Researcher: The target is a histidine kinase from Phascolarctobacterium, possibly a single domain of it: MRELALHILDIAQNSVAAGARHIWLTVSENEQGYFVFSVRDDGKGMDSEMLQRVCDPFVTSRTTRKVGMGIPFIDMVTQQCGGHLELQSALGKGTELTAYFAADNIDRPPLGDIVSSVQVLLAGAPQLELEFAYNGANGSLVFRTQEVREILGEACDFANPEIYAWLGAYLKEQLAQVQGKEV

The starting design is a 90-residue minibinder: SPLTKEERKRREKRRRIKALEKSVEEVEELLELVKKNGGKGKGLLGQQLQFLQIAYNAIEEAEGSDEESEERLEKLAKRIEKLIEEIEKQ

Folding the sequences together gives this model.
Amino acid sequence: MRELALHILDIAQNSVAAGARHIWLTVSENEQGYFVFSVRDDGKGMDSEMLQRVCDPFVTSRTTRKVGMGIPFIDMVTQQCGGHLELQSALGKGTELTAYFAADNIDRPPLGDIVSSVQVLLAGAPQLELEFAYNGANGSLVFRTQEVREILGEACDFANPEIYAWLGAYLKEQLAQVQGKEV
Amino acid sequence: SPLTKEERKRREKRRRIKALEKSVEEVEELLELVKKNGGKGKGLLGQQLQFLQIAYNAIEEAEGSDEESEERLEKLAKRIEKLIEEIEKQ
């Protein structure tokens, strides 16, 4: 079973494909008894018909393939883990996906390497601004690519090997300060 | 009158220098906290210092240099070098 970080990457890459210039990624270890992740974007969004199709595991339409990847699986896993999936979208309003897992459910896939997911996302999407927030048992972090770009300017390239490596090490250090056990 | 290309580059470089000065100040404050807390946070401090070095090199290489910018960058280099030395003591 794939870790959640890989599914989050797939979802965020769909946001980029939908024309998003901003993504807000949030992971919370315990939000009122739930482990929660959320991916919100300012892309083109979906109407009600498209929303119905992206949750259908048997839909294979070329026009919904990139948008619908991973959503039916996450919907199934959240329900199996005592939670649920919320999906809000409208044409021209972007999309917000929020996945809830009961915090004490042992069947939840591990979060996995969310740092690598962020690194890969940013390296492949040079025009994207990301806000990554992590609310752990031992504290919270917020990382904003806008703050990095403010200083680096035109040199801000997350595909550059030195910047890519720095980002990975930096986020790992920040997460180590805030993460609880067995995420 | 509209700004020349050269004036825009100078303003951009000065803006980035100001942002770097703020970041250096924040790392200097973090160093003092690490000293007070017996070295807790040294790993994060090291990664933020690495970013300061990447940022300094990027800004120094950018177009738009003038005498003020060169003086401020020289002072920043000395502050960053001092941070490197202080962190090695931790």

How does it sit?

Modeller: All structures and outcomes here are computed, with no experiment behind them. The binder's second helix lays L44, Q47, Q48, Q50, F51 and I54 against a helical patch of the target around W166 and Y170. From its first helix, A19 rests on target I151, and R16 hydrogen-bonds to the target backbone at I151 and L152. This design is our first baseline.

Researcher: What does G43→K do in the binder?

Modeller: It is predicted to weaken binding greatly. Glycine only grazes target E173, whereas lysine packs against it. The charges look compatible, so this contact doesn't explain the loss.

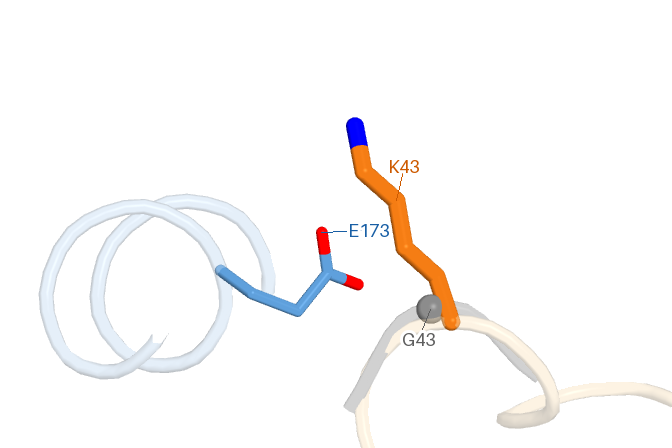
G43→K beside target E173, with the old side chain gray, the new one orange and the target blue. Each close-up shows one of several predicted models, with close polar atoms joined by dashes; the description keeps to bonds found in a majority of the models.

Researcher: And L30→N?

Modeller: Predicted affinity is higher, and this variant becomes the baseline. Neither residue at this first-helix position keeps contact with the target, and binder Q48 loosens from target Y170. The benefit may be indirect, since the contacts don't account for it.

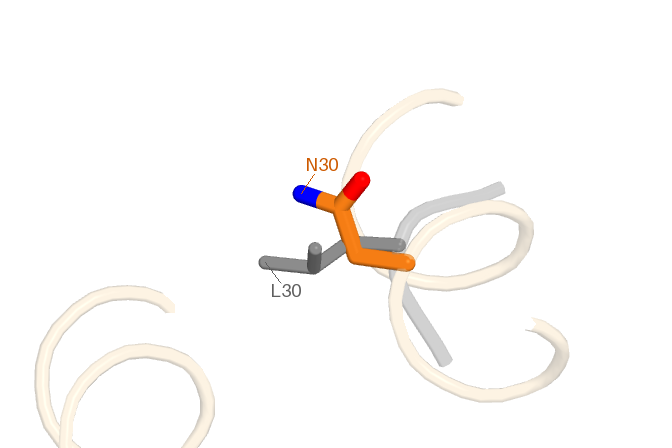
L30→N, with no target residue near enough to draw.

Researcher: What about F51→Q?

Modeller: That is expected to hurt badly. Phenylalanine sits among target V148, I151, L152 and W166, and with glutamine the binder has no reliable placement. A polar amide is probably a poor partner for that hydrophobic cluster.

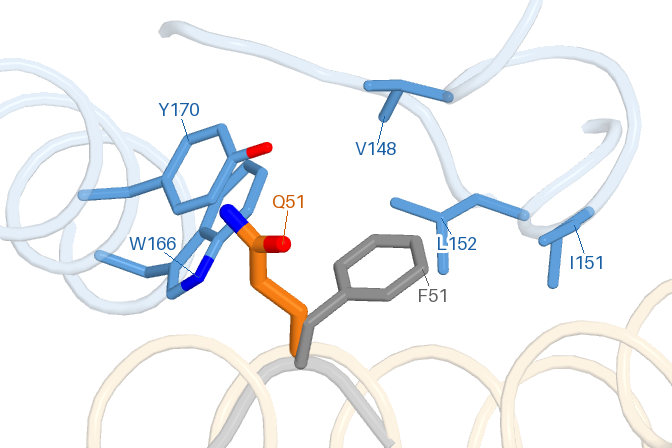
F51→Q overlaid near target V148, I151, L152, W166 and Y170.

Researcher: How do G43→P and Q50→E fare together?

Modeller: Predicted affinity is about the same, so neither is kept. Proline makes fuller contact with target E173 than glycine does, and glutamate leans on target W166 as glutamine does. Both seem tolerated, though opposing effects could cancel.

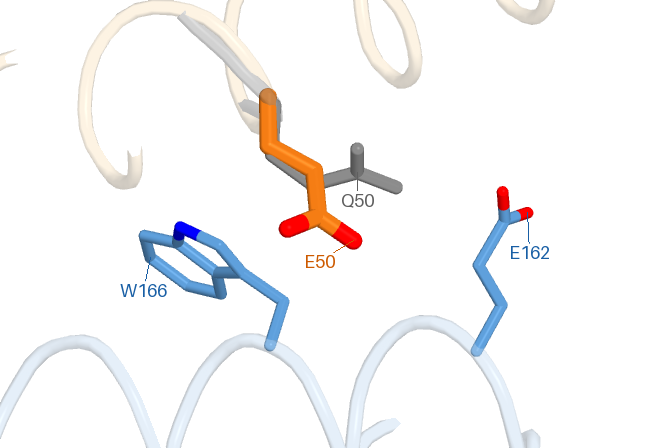
Q50→E beside target E162 and W166.

Researcher: L44→A with I59→R?

Modeller: The pair is predicted to weaken binding sharply. Leucine covers target Y170 and E173, while alanine only brushes E173, Q174 and Q177. Binder position 59, previously just grazing target I151, gains a hydrogen bond to the L152 backbone and a salt bridge with E154. Meanwhile, binder R16 trades its backbone partners for target E150, and binder A19 leaves I151. Either the lost packing or this rearrangement could be responsible.

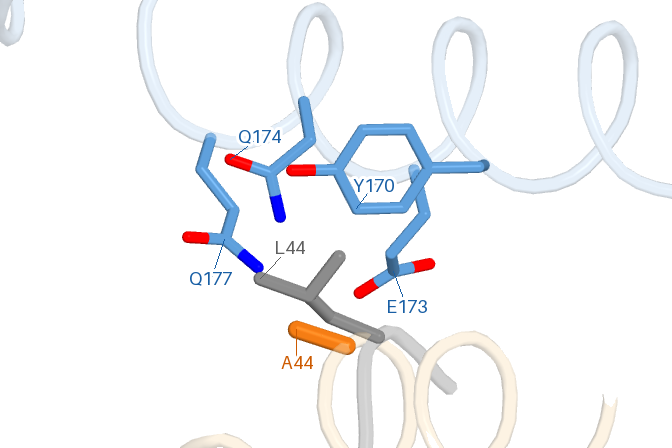
L44→A near target Y170, E173, Q174 and Q177.

Researcher: What happens with R16→V and I59→Y?

Modeller: Predicted affinity is much lower. Valine hardly reaches target I151 and loses arginine's hydrogen bonds. Tyrosine bonds to the target's L152 backbone and lies against L152 and A155, while binder K9 and E12 engage target E154. These additions may fail to replace R16, but the mutations' effects can't be separated.

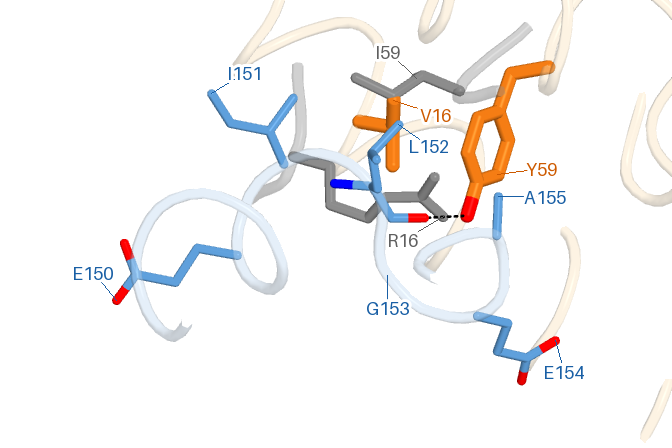
R16→V and I59→Y along target residues E150 to A155.

Researcher: How about F51→Y?

Modeller: It is expected to hurt severely. Phenylalanine's fit against target V148, I151, L152 and W166 gives way to an uncertain pose. Tyrosine adds only a hydroxyl, which suggests the site has little tolerance for extra polarity or length.

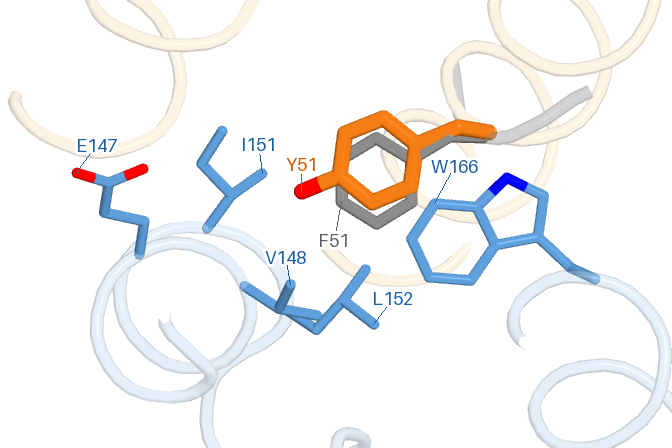
F51→Y among target E147, V148, I151, L152 and W166.

Researcher: And G43→R with Q48→I?

Modeller: Predicted affinity is lower. Where the old residues make only glancing contact, arginine forms a salt bridge with target E173 and isoleucine packs against target Y170. However, binder A19 loses target I151. Considering the lysine variant too, a long positive side chain may be unwelcome at 43, although Q48→I could contribute.

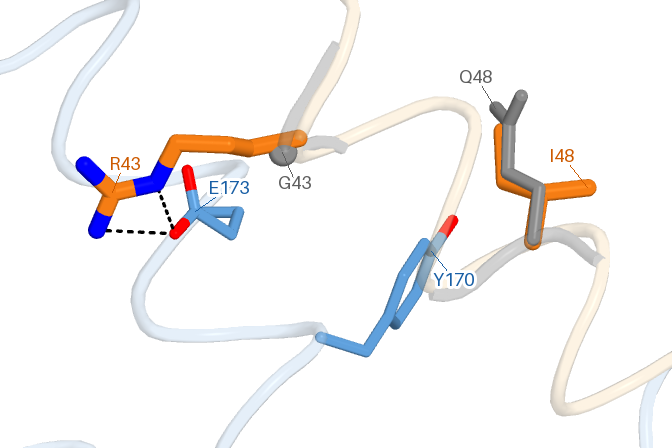
G43→R and Q48→I beside target Y170 and E173.

Researcher: What does Q47→D do?

Modeller: It is predicted to weaken binding substantially. Aspartate retains glutamine's backbone hydrogen bond to target W166 and its packing against A169 and Y170. It also brings a negative charge close to target E173, so repulsion is a likely cost.

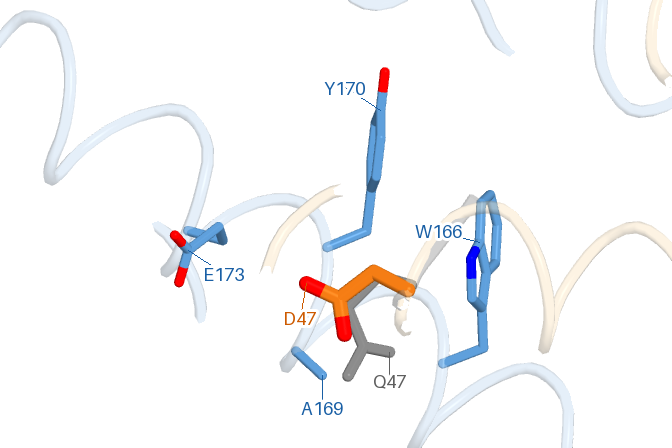
Q47→D near target W166, A169, Y170 and E173.

Researcher: And Q47→V at the same position?

Modeller: Valine is expected to hurt, though less than aspartate. It keeps the same contacts with target W166, A169 and Y170 without adding charge, so they leave the loss unexplained. One possibility is that its beta-branched side chain suits the helix poorly.

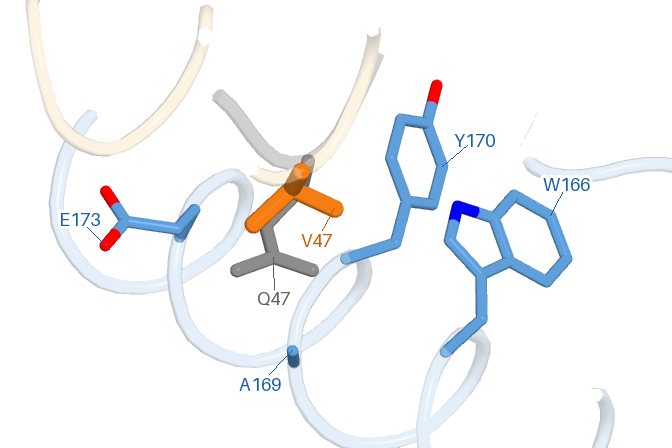
Q47→V near target W166, A169, Y170 and E173.

Researcher: Suppose R16→L is combined with F51→V.

Modeller: Predicted affinity is far lower, and no dependable pose emerges. Leucine cannot reproduce arginine's hydrogen bonds to the target backbone, and valine is probably too small to fill phenylalanine's place between target I151 and W166. Either could be enough.

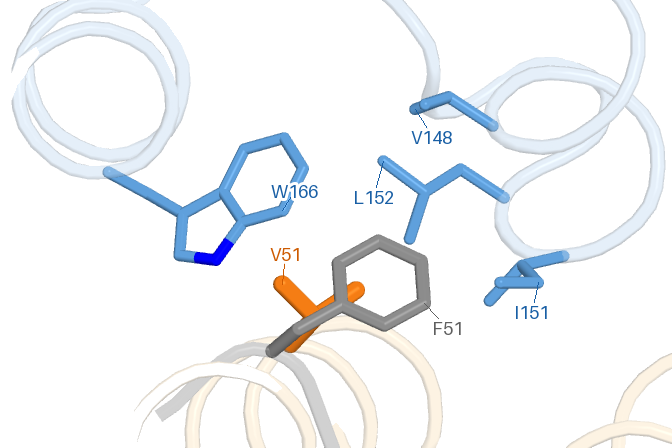
F51→V among target V148, I151, L152 and W166.

Researcher: F51→N together with A55→L?

Modeller: That combination is expected to hurt greatly. In the baseline, F51 fills the hydrophobic cluster and A55 skims target I151 and L152, but the variant cannot be placed with confidence. Extra bulk at 55 apparently doesn't replace the ring, and might itself crowd the site.

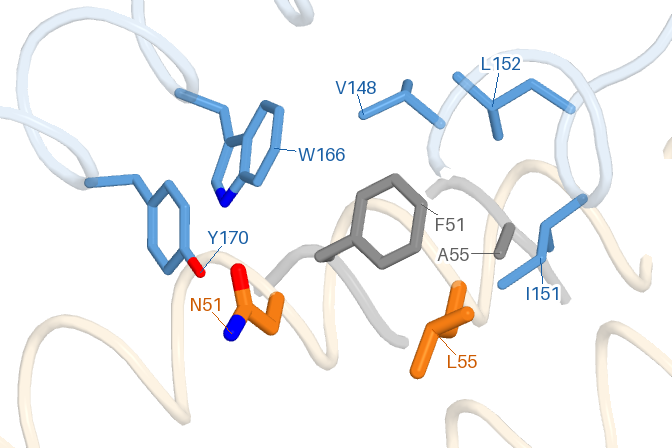
F51→N and A55→L overlaid near target V148, I151, L152, W166 and Y170.

Researcher: What about R16→I and G43→R?

Modeller: They are predicted to weaken binding markedly, leaving the pose unresolved. Isoleucine's side chain cannot hydrogen-bond to target I151 and L152 as arginine does, and position 43, beside target E173, again carries a long positive residue. Both may contribute.

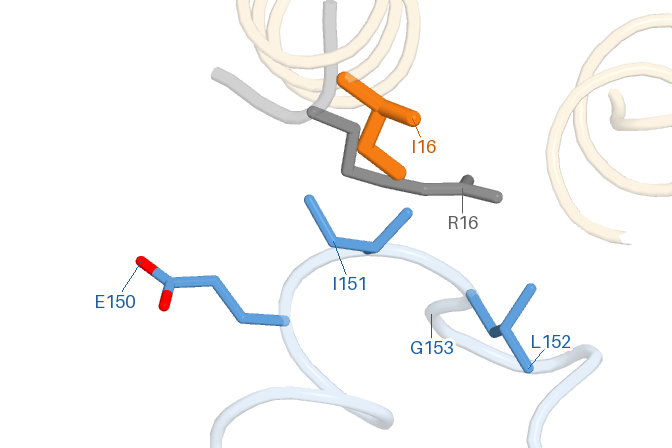
R16→I beside target E150, I151, L152 and G153.

Researcher: How do L20→F and Q47→P fare?

Modeller: Together they are predicted to strengthen binding, and both join N30 in the baseline. Leucine 20 has no lasting target contact, whereas phenylalanine reaches target I151, and binder A19 gains contact with target E150. Proline preserves the backbone hydrogen bond to target W166 and the packing against A169 and Y170. Added hydrophobic cover on I151 is a plausible reason, as is a stiffer backbone at 47, but neither mutation is isolated.

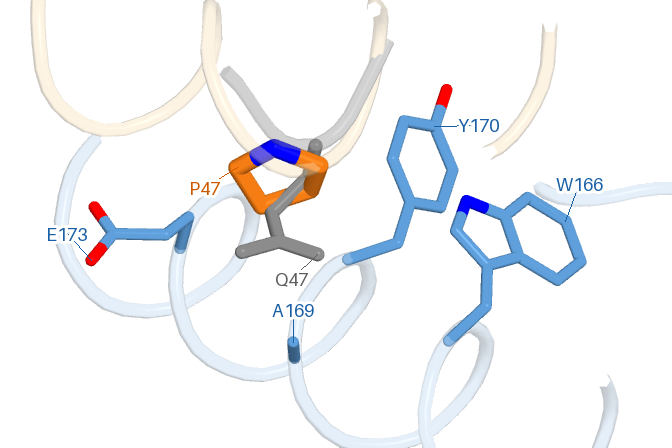
Q47→P near target W166, A169, Y170 and E173.

Researcher: And R16→E with I54→Y?

Modeller: Predicted affinity is much lower, and the binder shifts. Glutamate forms a salt bridge with target R62 in place of arginine's bonds to the I151 and L152 backbone. Isoleucine touches target L152, E162 and W166, but tyrosine finds no steady partner. The reversed charge, the larger ring or both may dislodge the binder.

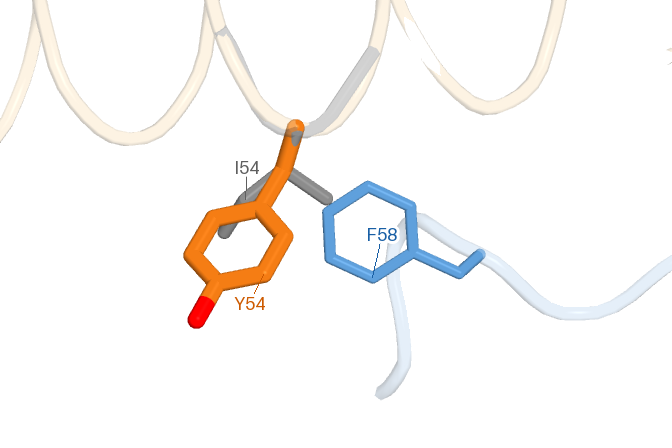
I54→Y overlaid near target F58.

Researcher: What does F20→D do?

Modeller: It is expected to hurt considerably. The ring that covers target I151 is gone, and the binder has no convincing pose. A short, charged side chain probably suits that nonpolar surface poorly.

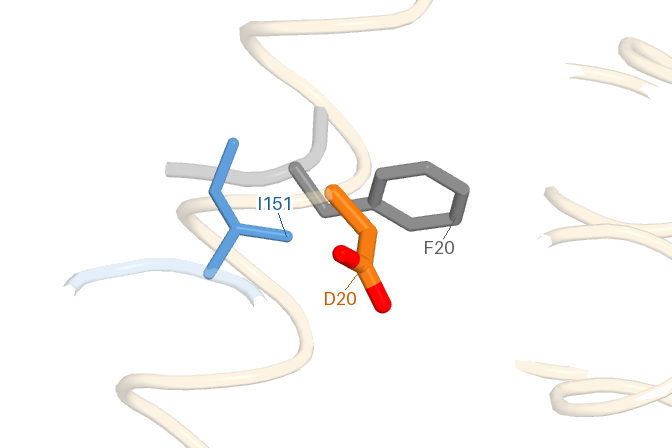
F20→D overlaid near target I151.

Researcher: What about F51→N on its own?

Modeller: Predicted affinity is far lower. Without phenylalanine against target V148, I151, L152 and W166, the placement again becomes uncertain. In this baseline the small polar residue is damaging without A55→L, presumably because it leaves the cluster unfilled.

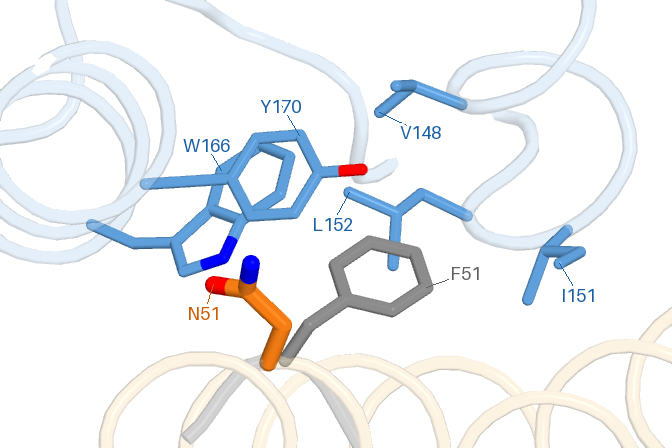
F51→N overlaid near target V148, I151, L152, W166 and Y170.

Researcher: And F20→Y?

Modeller: That is predicted to weaken binding greatly. The binder adopts a different pose, with tyrosine against target P161 instead of I151. The hydroxyl may be hard to accommodate where phenylalanine sits.

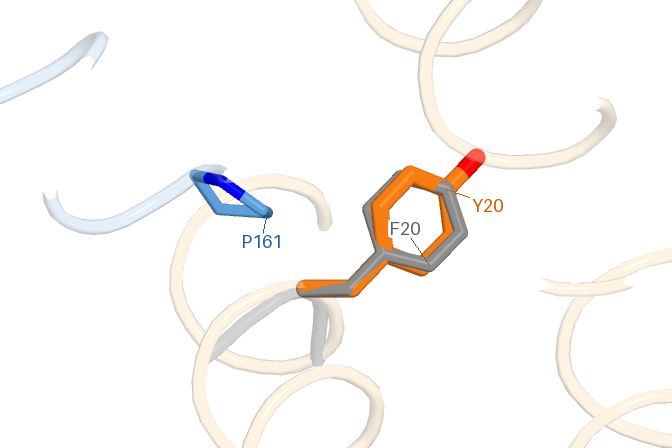
F20→Y overlaid near target P161.

Researcher: Which design comes out best overall?

Modeller: The one carrying L20→F, L30→N and Q47→P, with a confidently modelled interface and much higher predicted affinity than the start. Its sequence is: SPLTKEERKRREKRRRIKAFEKSVEEVEENLELVKKNGGKGKGLLGPQLQFLQIAYNAIEEAEGSDEESEERLEKLAKRIEKLIEEIEKQ

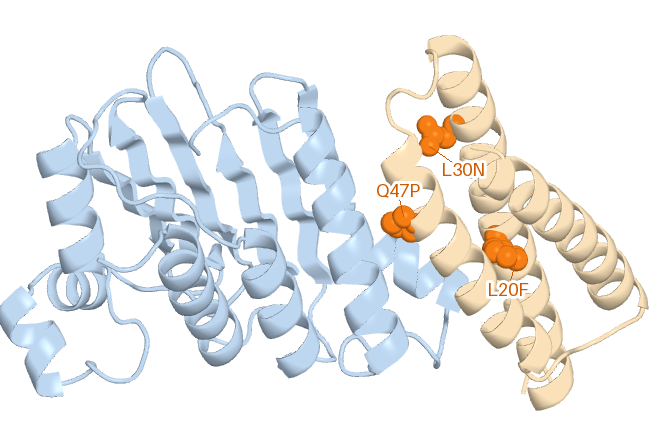
The final complex, with the target pale blue, the binder pale orange and the side chains that differ from the start as orange spheres.

Researcher: So what does this target want from a binder?

Modeller: The predictions favor phenylalanine at binder position 51, set among target V148, I151, L152 and W166, and another at 20, covering I151. Even tyrosine fares poorly at both. They also favor arginine at 16 for hydrogen bonds to the target backbone, leucine at 44 against target Y170 and E173, and isoleucine at 54 against target L152, E162 and W166, although those positions change only in paired mutations. Proline fits at 47 when accompanied by F20, and asparagine at 30 is expected to help from outside the interface.

They disfavor polar replacements for either phenylalanine, aspartate or valine at 47, and probably long positive side chains at 43. New salt bridges around the edge are no assurance of higher predicted affinity, so keeping the hydrophobic packing and backbone hydrogen bonds comes first.